Nanobody mutants against a PadR domain protein

The target is the transcription regulator PadR N-terminal domain-containing protein from Bacillota.

Target sequence: MARAKFQTLTEQMFYILLCLRTECCGTDVMEQVRQLTRDRVTVGPGTLYSLLDSFLQAGMIRETRVEGRKRSYLITEAGQKALEEEYRRLQILTADYEACTGERRRLE

Starting nanobody, numbered sequentially along the chain: QVQLQESGGGLVQPGGSLRLSCAASGFFFNLYEMSWVRQAPGEGREWVSSISSLGGKTYYADSVKGRFTIARDNVKNTLYLLMDSLKSDDTAVYYCARLYASTGEYDSWGQGTQVTVSS

Predicted complex (target, then binder):
Amino acid sequence: MARAKFQTLTEQMFYILLCLRTECCGTDVMEQVRQLTRDRVTVGPGTLYSLLDSFLQAGMIRETRVEGRKRSYLITEAGQKALEEEYRRLQILTADYEACTGERRRLE
Amino acid sequence: QVQLQESGGGLVQPGGSLRLSCAASGFFFNLYEMSWVRQAPGEGREWVSSISSLGGKTYYADSVKGRFTIARDNVKNTLYLLMDSLKSDDTAVYYCARLYASTGEYDSWGQGTQVTVSS
């Protein structure tokens, strides 16, 4: 079995995993990502279910409930770790930008 | 449409306690950091407390630390503020507010509930 491991997360992947910190079905995930980002990030159904399948294969989410055609998902410990690693990477990236340009991060 | 409705305010003696509630609807409550903000008569709005989207982190203004406890119930879509050891300086209208993390600004507010601490 291939052990695919994501080195970084795309913005769509990041927000999908972030929303799956609570159990929800695929259609709710799409709507949550839209709401959280105020439409800056959208995920169509095809892309969504392709990413969900990839996350399942990588062990980053698990299927929690199947009620008829409705499937619900929840982030795993591995998925949470991937989120935290990406968060840390982005913090370093923004810190490097600030150091090189003199820009200061606004607090509050 | 986003709705936030506070309740639980009232008149209380110094040293007393109150529990405020904020019922949320029209959005995915579990996605948002929520805050309590208060406004005393003739003054600007003062941040009181915040809680992360899933409740794992809480933050308090120095003026209320040790006396107030923020909590949330993501099943009931309700935000709470438990206020103990109330002082006259706590007299204000208390607002429930939703934080828009991208700007650090509140994008939705409730109507507020009046808390009056008086002997």
């Amino acid at each position: 079995m291939a052990r695919a491991k994501f080195q970084t997360l795309t913005e769509q992947m990041f927000y999908i995993l972030l929303c799956l910190r609570t159990e929800c079905c695929g259609t709710d995930v799409m709507e949550q990502v839209r709401q959280l980002t105020r439409d800056r990030v959208t995920v169509g159904p095809g892309t969504l279910y392709s990413l969900l399948d990839s996350f399942l294969q990588a062990g980053m989410i698990r299927e929690t409930r199947v009620e008829g055609r409705k499937r619900s998902y929840l982030i795993t410990e591995a998925g949470q770790k991937a989120l935290e690693e990406e968060y840390r990477r982005l913090q370093i990236l923004t810190a490097d930008y600030e150091a090189c340009t003199g820009e200061r991060r606004r607090l509050e | 449409q986003v709705q936030l409705q506070e309740s639980g305010g009232g008149l209380v003696q110094p040293g007393g306690s109150l529990r405020l509630s904020c019922a949320a609807s029209g959005f995915f409550f579990n996605l948002y950091e929520m805050s309590w903000v208060r406004q005393a008569p003739g003054e600007g709005r003062e941040w009181v407390s915040s809680i992360s989207s899933l409740g794992g982190k809480t933050y308090y203004a120095d003026s209320v630390k040790g006396r107030f406890t923020i909590a949330r119930d993501n099943v009931k879509n309700t935000l709470y503020l438990l206020m103990d050891s109330l002082k006259s300086d706590d007299t204000a209208v208390y607002y429930c507010a939703r934080l828009y993390a991208s700007t650090g600004e509140y994008d939705s507010w409730g109507q507020g509930t009046q808390v009056t601490v008086s002997s």

Every structure and every effect on binding described here is a computed prediction, not a measurement.

1. What happens when the nanobody's Tyr32, in CDR1, changes to Leu and its Leu54, in CDR2, changes to Glu? The starting design cannot be placed reliably on the target, so neither has known contacts. Result: Computed binding goes down, and the starting design remains the current lead. The mutant cannot be placed either, leaving no contacts to explain the drop.

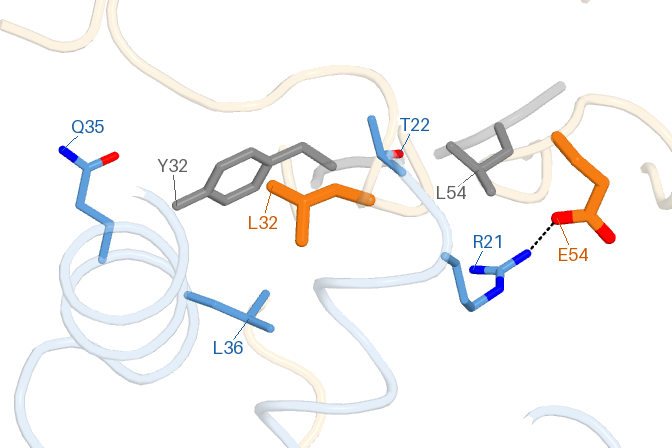
Tyr32 to Leu and Leu54 to Glu, with old side chains in gray, new ones in orange, and target Arg21, Thr22, Gln35 and Leu36 in blue. The close-ups each come from a single predicted structure, whose polar contacts are dashed; the text counts only contacts that most of the models share.

2. How does Tyr32 to Leu fare when paired with its CDR1 neighbor, Leu31 to Asn? Again, the old residues have no established partners. Result: The pair is predicted to weaken binding and is dropped. Placement is still uncertain. Both mutants so far lose the aromatic ring at binder position 32, a possible cause that neither isolates.

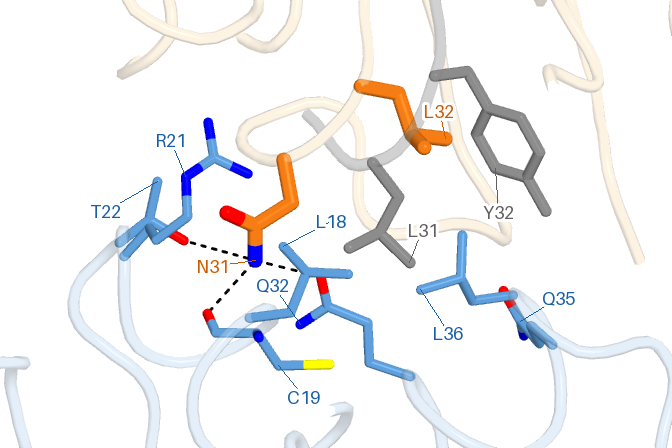
Leu31 to Asn and Tyr32 to Leu, with target residues including Thr22, Gln32, Gln35 and Leu36.

3. What about Tyr32 to Phe alone, which keeps the ring and removes its hydroxyl? Result: This replacement is predicted to improve binding, and the mutant becomes the current lead. The nanobody now has a credible position, with its Phe32 grazing Gln35 and Leu36 on a target helix. A nonpolar ring probably suits the surroundings of that leucine better than one whose hydroxyl needs water or a hydrogen-bond partner.

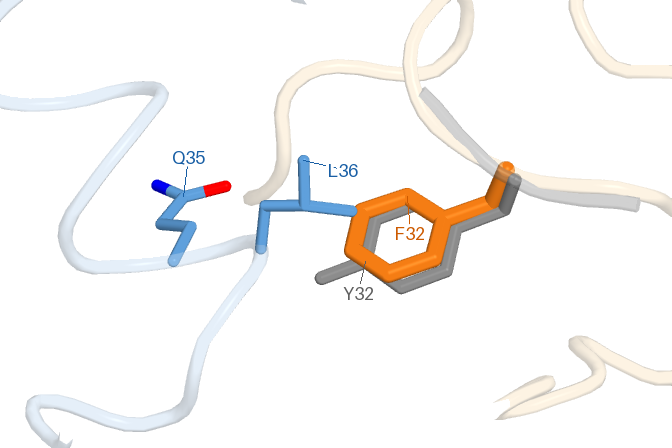
Tyr32 to Phe, with target Gln35 and Leu36.

4. What follows from Leu31 to Arg together with Ser53 to Leu? In the current lead, Leu31 rests against target Gln32 and Leu36, while Ser53, in CDR2, just reaches target Arg21. Result: The mutant is far less likely to bind, by the model, and is set aside. It has no dependable placement. A charge beside the target's nonpolar Leu36 may be costly, though the added bulk at binder position 53 could also contribute.

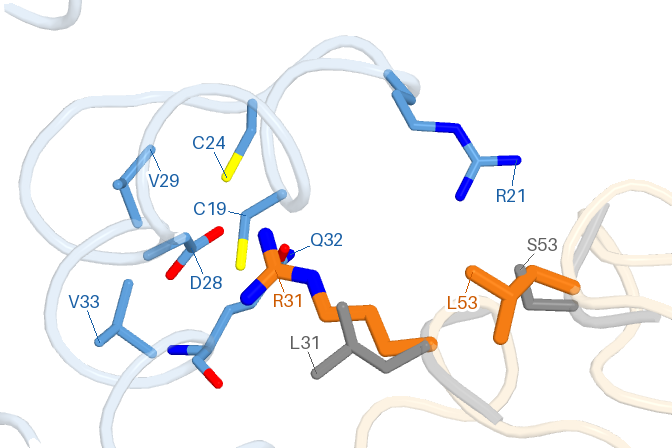
Leu31 to Arg and Ser53 to Leu, laid onto the earlier design's pose, with target residues including Arg21, Asp28 and Gln32.

5. How do Leu54 to Phe and, in CDR3, Tyr100 to Asp affect the nanobody? Leu54 lies against target Arg21 and Thr22. Tyr100 leans on target Arg38 and hydrogen-bonds to the backbone of target Gln35. Result: Computed binding goes down sharply, so neither is kept. The complex is no longer well defined. Aspartate might seem a natural partner for arginine, but it lacks the broad face of a ring. That loss cannot be separated from the effect of Phe54.

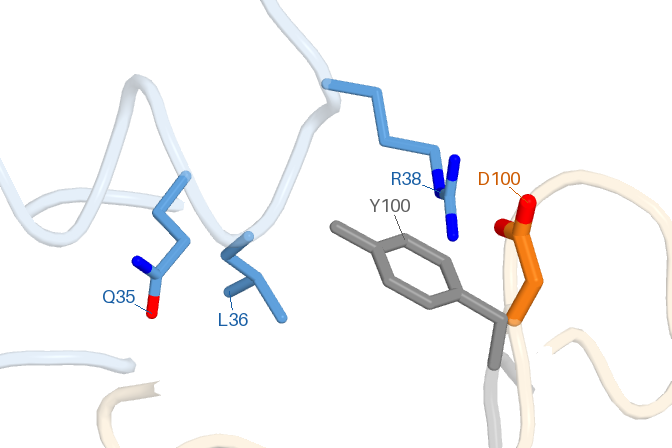
Tyr100 to Asp, with target Gln35, Leu36 and Arg38.

6. And if the replacements are Ser53 to Asp and Tyr100 to Ser? These alter the light touch on target Arg21 and the ring that meets target Gln35 and Arg38. Result: They are predicted to be severely damaging, and the current lead stands. Once more the nanobody finds no reliable position. Removing the ring at binder position 100 is common to this mutant and the previous one, which suggests, without proving, that it matters.

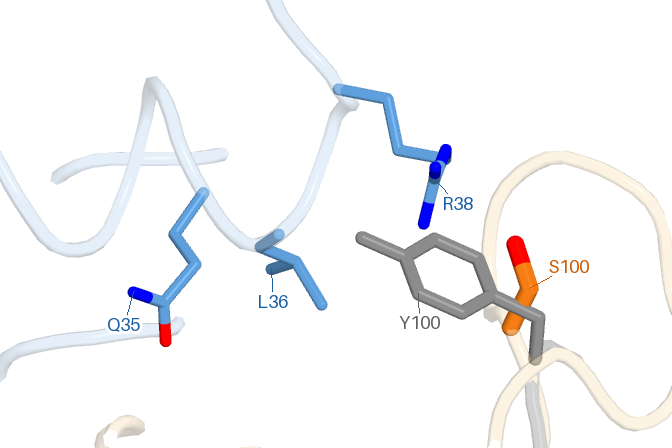
Tyr100 to Ser, with target Gln35, Leu36 and Arg38.

7. What do Asn30 to His and Leu31 to Ile do in CDR1? Asn30 hydrogen-bonds to Thr22 in a target loop, and Leu31 sits against target Gln32 and Leu36. Result: Together they are predicted to strengthen binding, and both enter the current lead. His30 keeps the hydrogen bond and also presses against Thr22, while Ile31 retains the leucine's partners. Elsewhere, binder Phe32 settles onto target Leu36, and binder Tyr100 loses its hydrogen bond to Gln35. A snugger CDR1 is a plausible reason, with neither replacement individually credited.

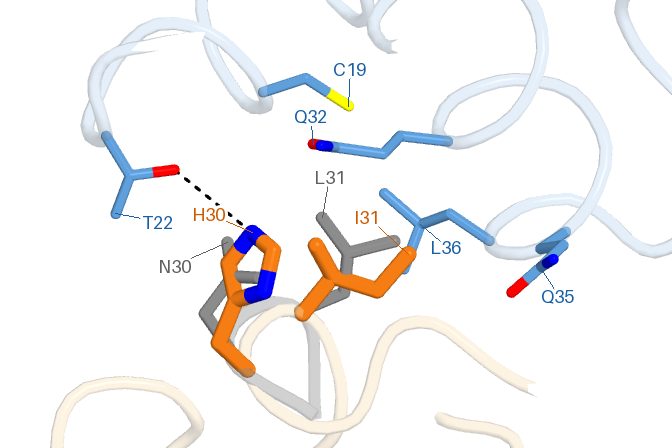
Asn30 to His and Leu31 to Ile, with target residues including Thr22, Gln32 and Leu36.

8. What is the effect of Phe27 to Asp with Phe32 to Met? Of these CDR1 rings, Phe27 only brushes target Gln35, whereas Phe32 lies firmly against Gln35 and Leu36. Result: The pair is predicted to impair binding greatly and is discarded. No trustworthy arrangement of the complex remains. Flexible methionine may be a poor substitute for a flat ring, although the new charge at binder position 27 could share the blame.

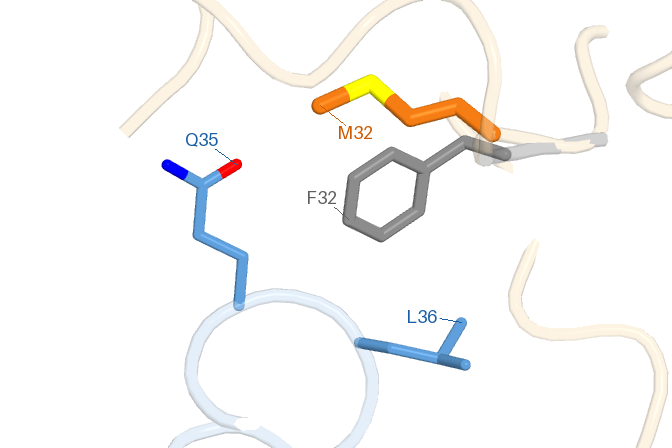
Phe32 to Met, laid onto the earlier design's pose, with target Gln35 and Leu36.

9. What comes of Ser102 to Gly and Thr103 to Arg, at CDR3 positions that make no lasting contact with the target? Result: Computed binding goes up, and this mutant takes over as the current lead. Neither new residue holds a contact, but binder Phe32 now also meets target Arg38. The contacts offer no direct explanation, though a change in the shape or flexibility of CDR3 is conceivable.

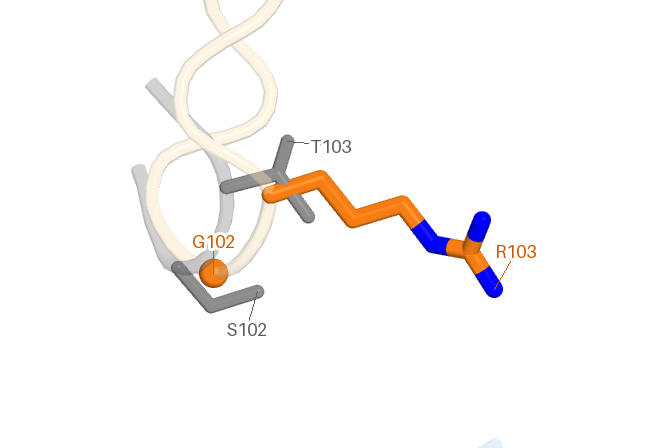
Ser102 to Gly and Thr103 to Arg, with no target residue close enough to be drawn.

10. How does the nanobody respond to Phe28 to Pro plus His30 to Asn? Phe28, in CDR1, spreads across the target's helical Asp28, Glu31, Gln32 and Gln35, and its backbone hydrogen-bonds to Gln35. His30 touches and hydrogen-bonds to target Thr22. Result: By the model, this mutant is much less likely to bind, and it is not kept. Its position on the target becomes uncertain. An earlier lead docked with Asn30, so suspicion falls mainly on proline, which removes a broad ring and constrains the backbone.

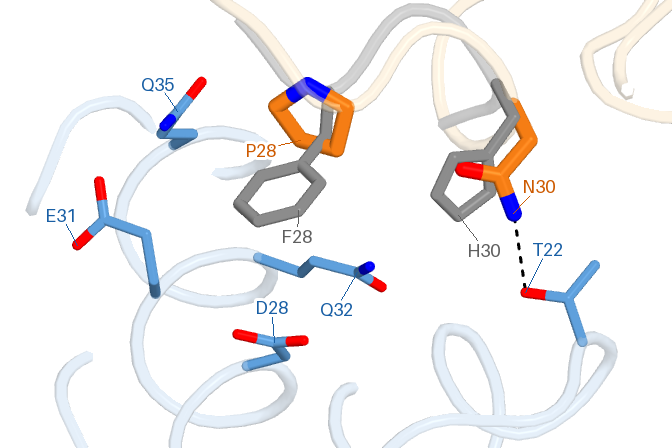
Phe28 to Pro and His30 to Asn, with target Thr22, Asp28, Glu31, Gln32 and Gln35.

11. What if His30 changes to Thr and Leu54 to Trp? Both old residues contact target Thr22, His30 with a hydrogen bond, and Leu54 also covers target Arg21. Result: Computed binding drops steeply, leaving the current lead in place. Thr30 has no stable partner. Trp54 rests on Thr22 and hydrogen-bonds to it, but gives up Arg21. The new bond apparently cannot make up for what the two positions lose.

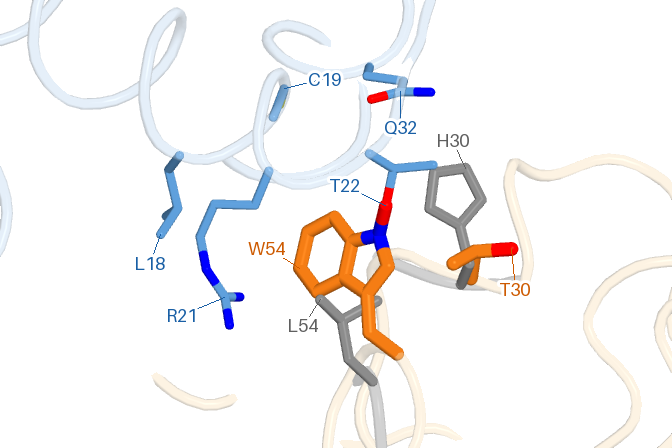
His30 to Thr and Leu54 to Trp, with target residues including Arg21, Thr22 and Gln32.

12. How does Ile31 to Pro fare alone? The isoleucine nestles against target Gln32 and Leu36. Result: This replacement is predicted to be highly damaging and is rejected. Pro31 keeps Gln32 but loses Leu36. Although binder His30 gains a hydrogen bond to Gln32, binder Phe28, Phe32 and Leu54 lose their packing against target Gln35, Arg38 and Thr22, respectively. Such scattered losses suggest that proline reshapes CDR1 and shifts how the nanobody sits.

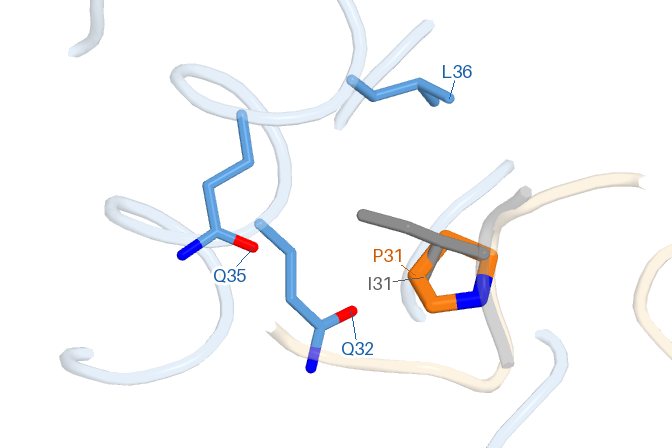
Ile31 to Pro, with target Gln32, Gln35 and Leu36.

13. What happens in CDR3 with Leu99 to Glu and Ala101 to Ser? Leu99 hydrogen-bonds to target Arg38 through its backbone, and Ala101 has no consistent contact. Result: The pair is predicted to weaken binding substantially, so neither is carried forward. Glu99 keeps the backbone bond and Ser101 still has no partner, leaving the loss unexplained by contacts. More polar side chains might disturb the loop's own packing.

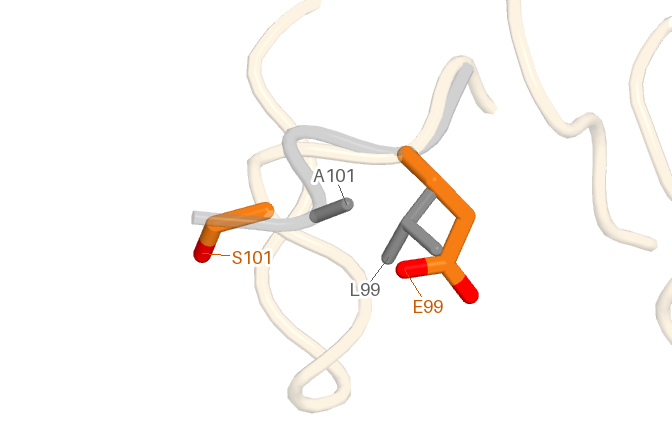
Leu99 to Glu and Ala101 to Ser, with no target residue near enough to be drawn.

14. Where do Phe27 to Tyr and Asp107 to Ile leave the design? Phe27 skims target Gln35, and Asp107, in CDR3, forms a salt bridge with target Arg38. Result: They are predicted to be tolerated, with computed binding about level, and the current lead is retained. Tyr27 keeps the faint contact, and Ile107 lies against Arg38. Binder Tyr100 now touches target Thr37 and hydrogen-bonds to its backbone, while binder Phe32 leaves Arg38. These gains and losses may roughly cancel.

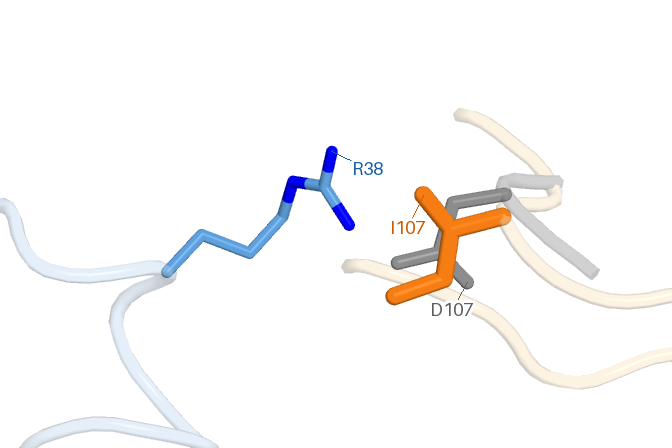
Asp107 to Ile, with target Arg38.

15. What do Gly56 to Glu and Tyr100 to Trp bring? Gly56, in CDR2, has no regular target partner, and Tyr100 rests against Arg38 in a target loop. Result: The combination is predicted to be advantageous and gives the new current lead. Glu56 forms a salt bridge with target Arg21, and Trp100 maintains the contact with Arg38. The charge pairing, a broader aromatic face against the arginine, or both could account for the gain.

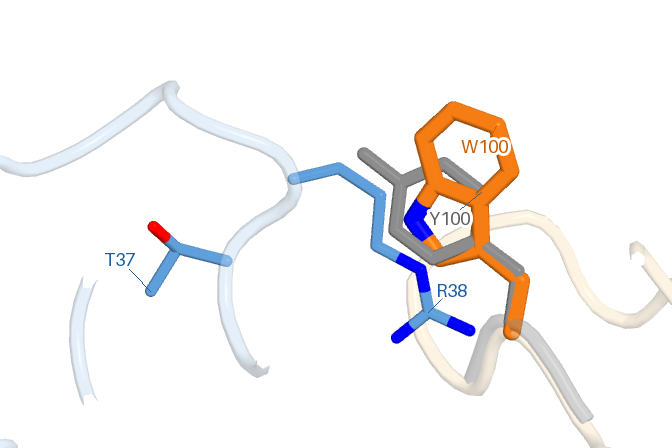
Tyr100 to Trp, with target Thr37 and Arg38.

16. What does Arg98 to His do? This CDR3 arginine holds its positive charge close to that of target Arg38. Result: Computed binding goes down markedly, and Arg98 stays. His98 makes no sustained contact. Binder Phe28 loses target Asp28, while binder Phe32 and the Leu99 backbone both lose target Arg38. The binder's arginine may support the surrounding loops in a way that outweighs any repulsion.

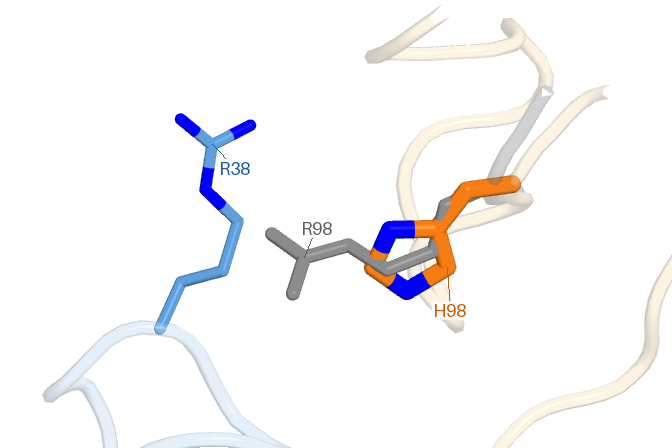
Arg98 to His, with target Arg38.

17. What about Phe32 to Ile, exchanging one nonpolar side chain for another? The ring spans target Gln35, Leu36 and Arg38. Result: The replacement is predicted to impair binding severely and is not adopted. Ile32 only grazes Leu36. Binder His30 switches its hydrogen bond from target Thr22 to Gln32, and binder Phe28 and Leu54 lose target Asp28 and Thr22, respectively. Nonpolar character alone seems insufficient, and the ring's reach and flatness probably matter.

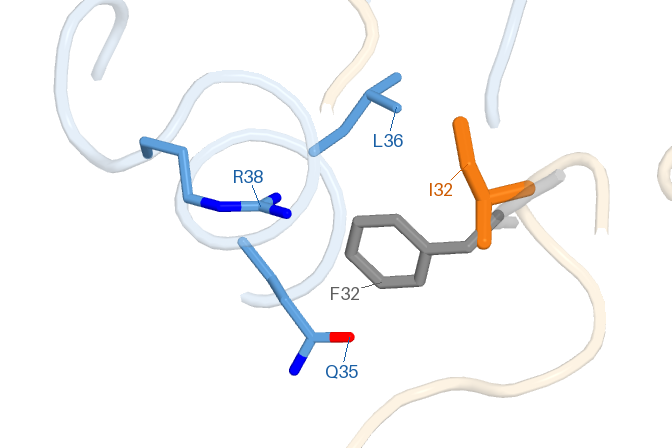
Phe32 to Ile, with target Gln35, Leu36 and Arg38.

18. How do Phe28 to Trp and Arg98 to Lys compare with the current lead? Phe28 covers target Asp28, Glu31, Gln32 and Gln35, and Arg98 sits near target Arg38. Result: The mutant is less likely to bind, by the model, and is passed over. Trp28 loses Glu31 but keeps the other contacts, including the backbone bond to Gln35. Lys98 still puts a positive charge near Arg38. Either replacement may preserve the chemistry without matching the shape.

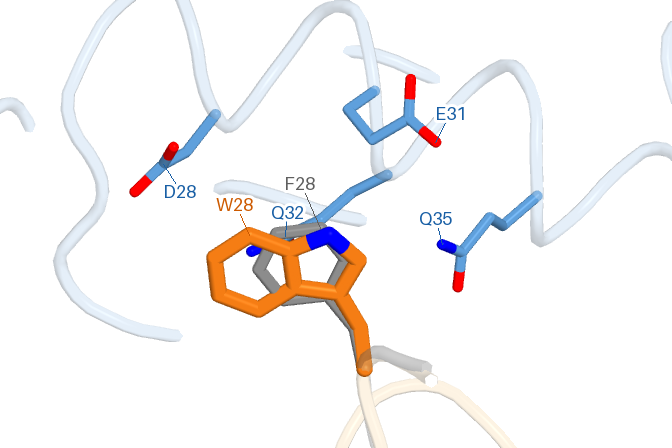
Phe28 to Trp, with target Asp28, Glu31, Gln32 and Gln35.

19. What follows from Phe28 to Ala with Leu99 to Gln? Phe28 lies along the target helix from Asp28 to Gln35, and the Leu99 backbone bonds to target Arg38. Result: Computed binding falls a long way, and the current lead is unchanged. Ala28 retains only the Gln32 contact and the backbone bond to Gln35, while Gln99 disengages. Binder Phe32 and Leu54 also lose target Arg38 and Thr22, respectively. Reduced coverage of the helix and an unsettled CDR3 may both contribute.

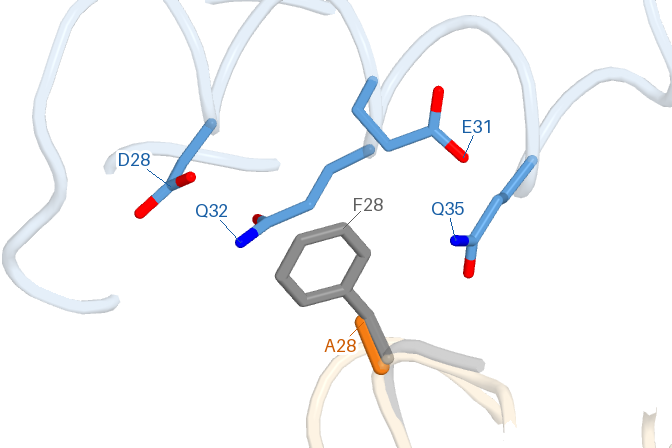
Phe28 to Ala, with target Asp28, Glu31, Gln32 and Gln35.

The best design overall is mutant 15, which is predicted to bind far better than the start and has a confidently modelled interface. It carries Asn30 to His, Leu31 to Ile, Tyr32 to Phe, Gly56 to Glu, Tyr100 to Trp, Ser102 to Gly and Thr103 to Arg.

Final sequence: QVQLQESGGGLVQPGGSLRLSCAASGFFFHIFEMSWVRQAPGEGREWVSSISSLGEKTYYADSVKGRFTIARDNVKNTLYLLMDSLKSDDTAVYYCARLWAGRGEYDSWGQGTQVTVSS

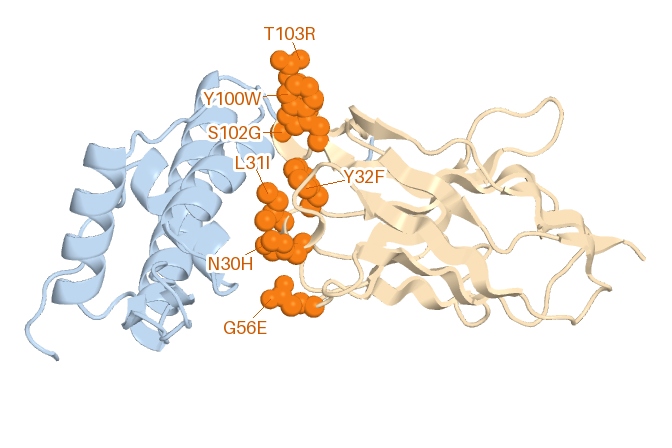
The whole final complex, with the target in pale blue, the binder in pale orange, and side chains that differ from the start as orange spheres.

Against this target, the predictions favor a CDR1 that lays closely fitting nonpolar side chains along the helix from Asp28 to Leu36. That means Phe at binder position 28, an aliphatic residue such as Ile at 31, and Phe at 32, where single replacements rank it above both Tyr and Ile. Around target Arg21 and Thr22, they favor a binder with His30 for hydrogen bonding, Leu54 for packing and Glu56 for a salt bridge, although these were only varied in pairs.

At target Arg38, the predictions favor a large aromatic residue at binder position 100, with Leu99 supplying a backbone hydrogen bond and Arg98 retained despite its like charge. Binder position 107 appears to accept either a salt bridge or nonpolar packing, and Gly102 with Arg103 seems to help indirectly. The predictions argue against proline at binder positions 28 and 31, against giving up the rings at 28, 32 and 100, and against polar replacements at 31 and 99, though much of that evidence also comes from paired changes.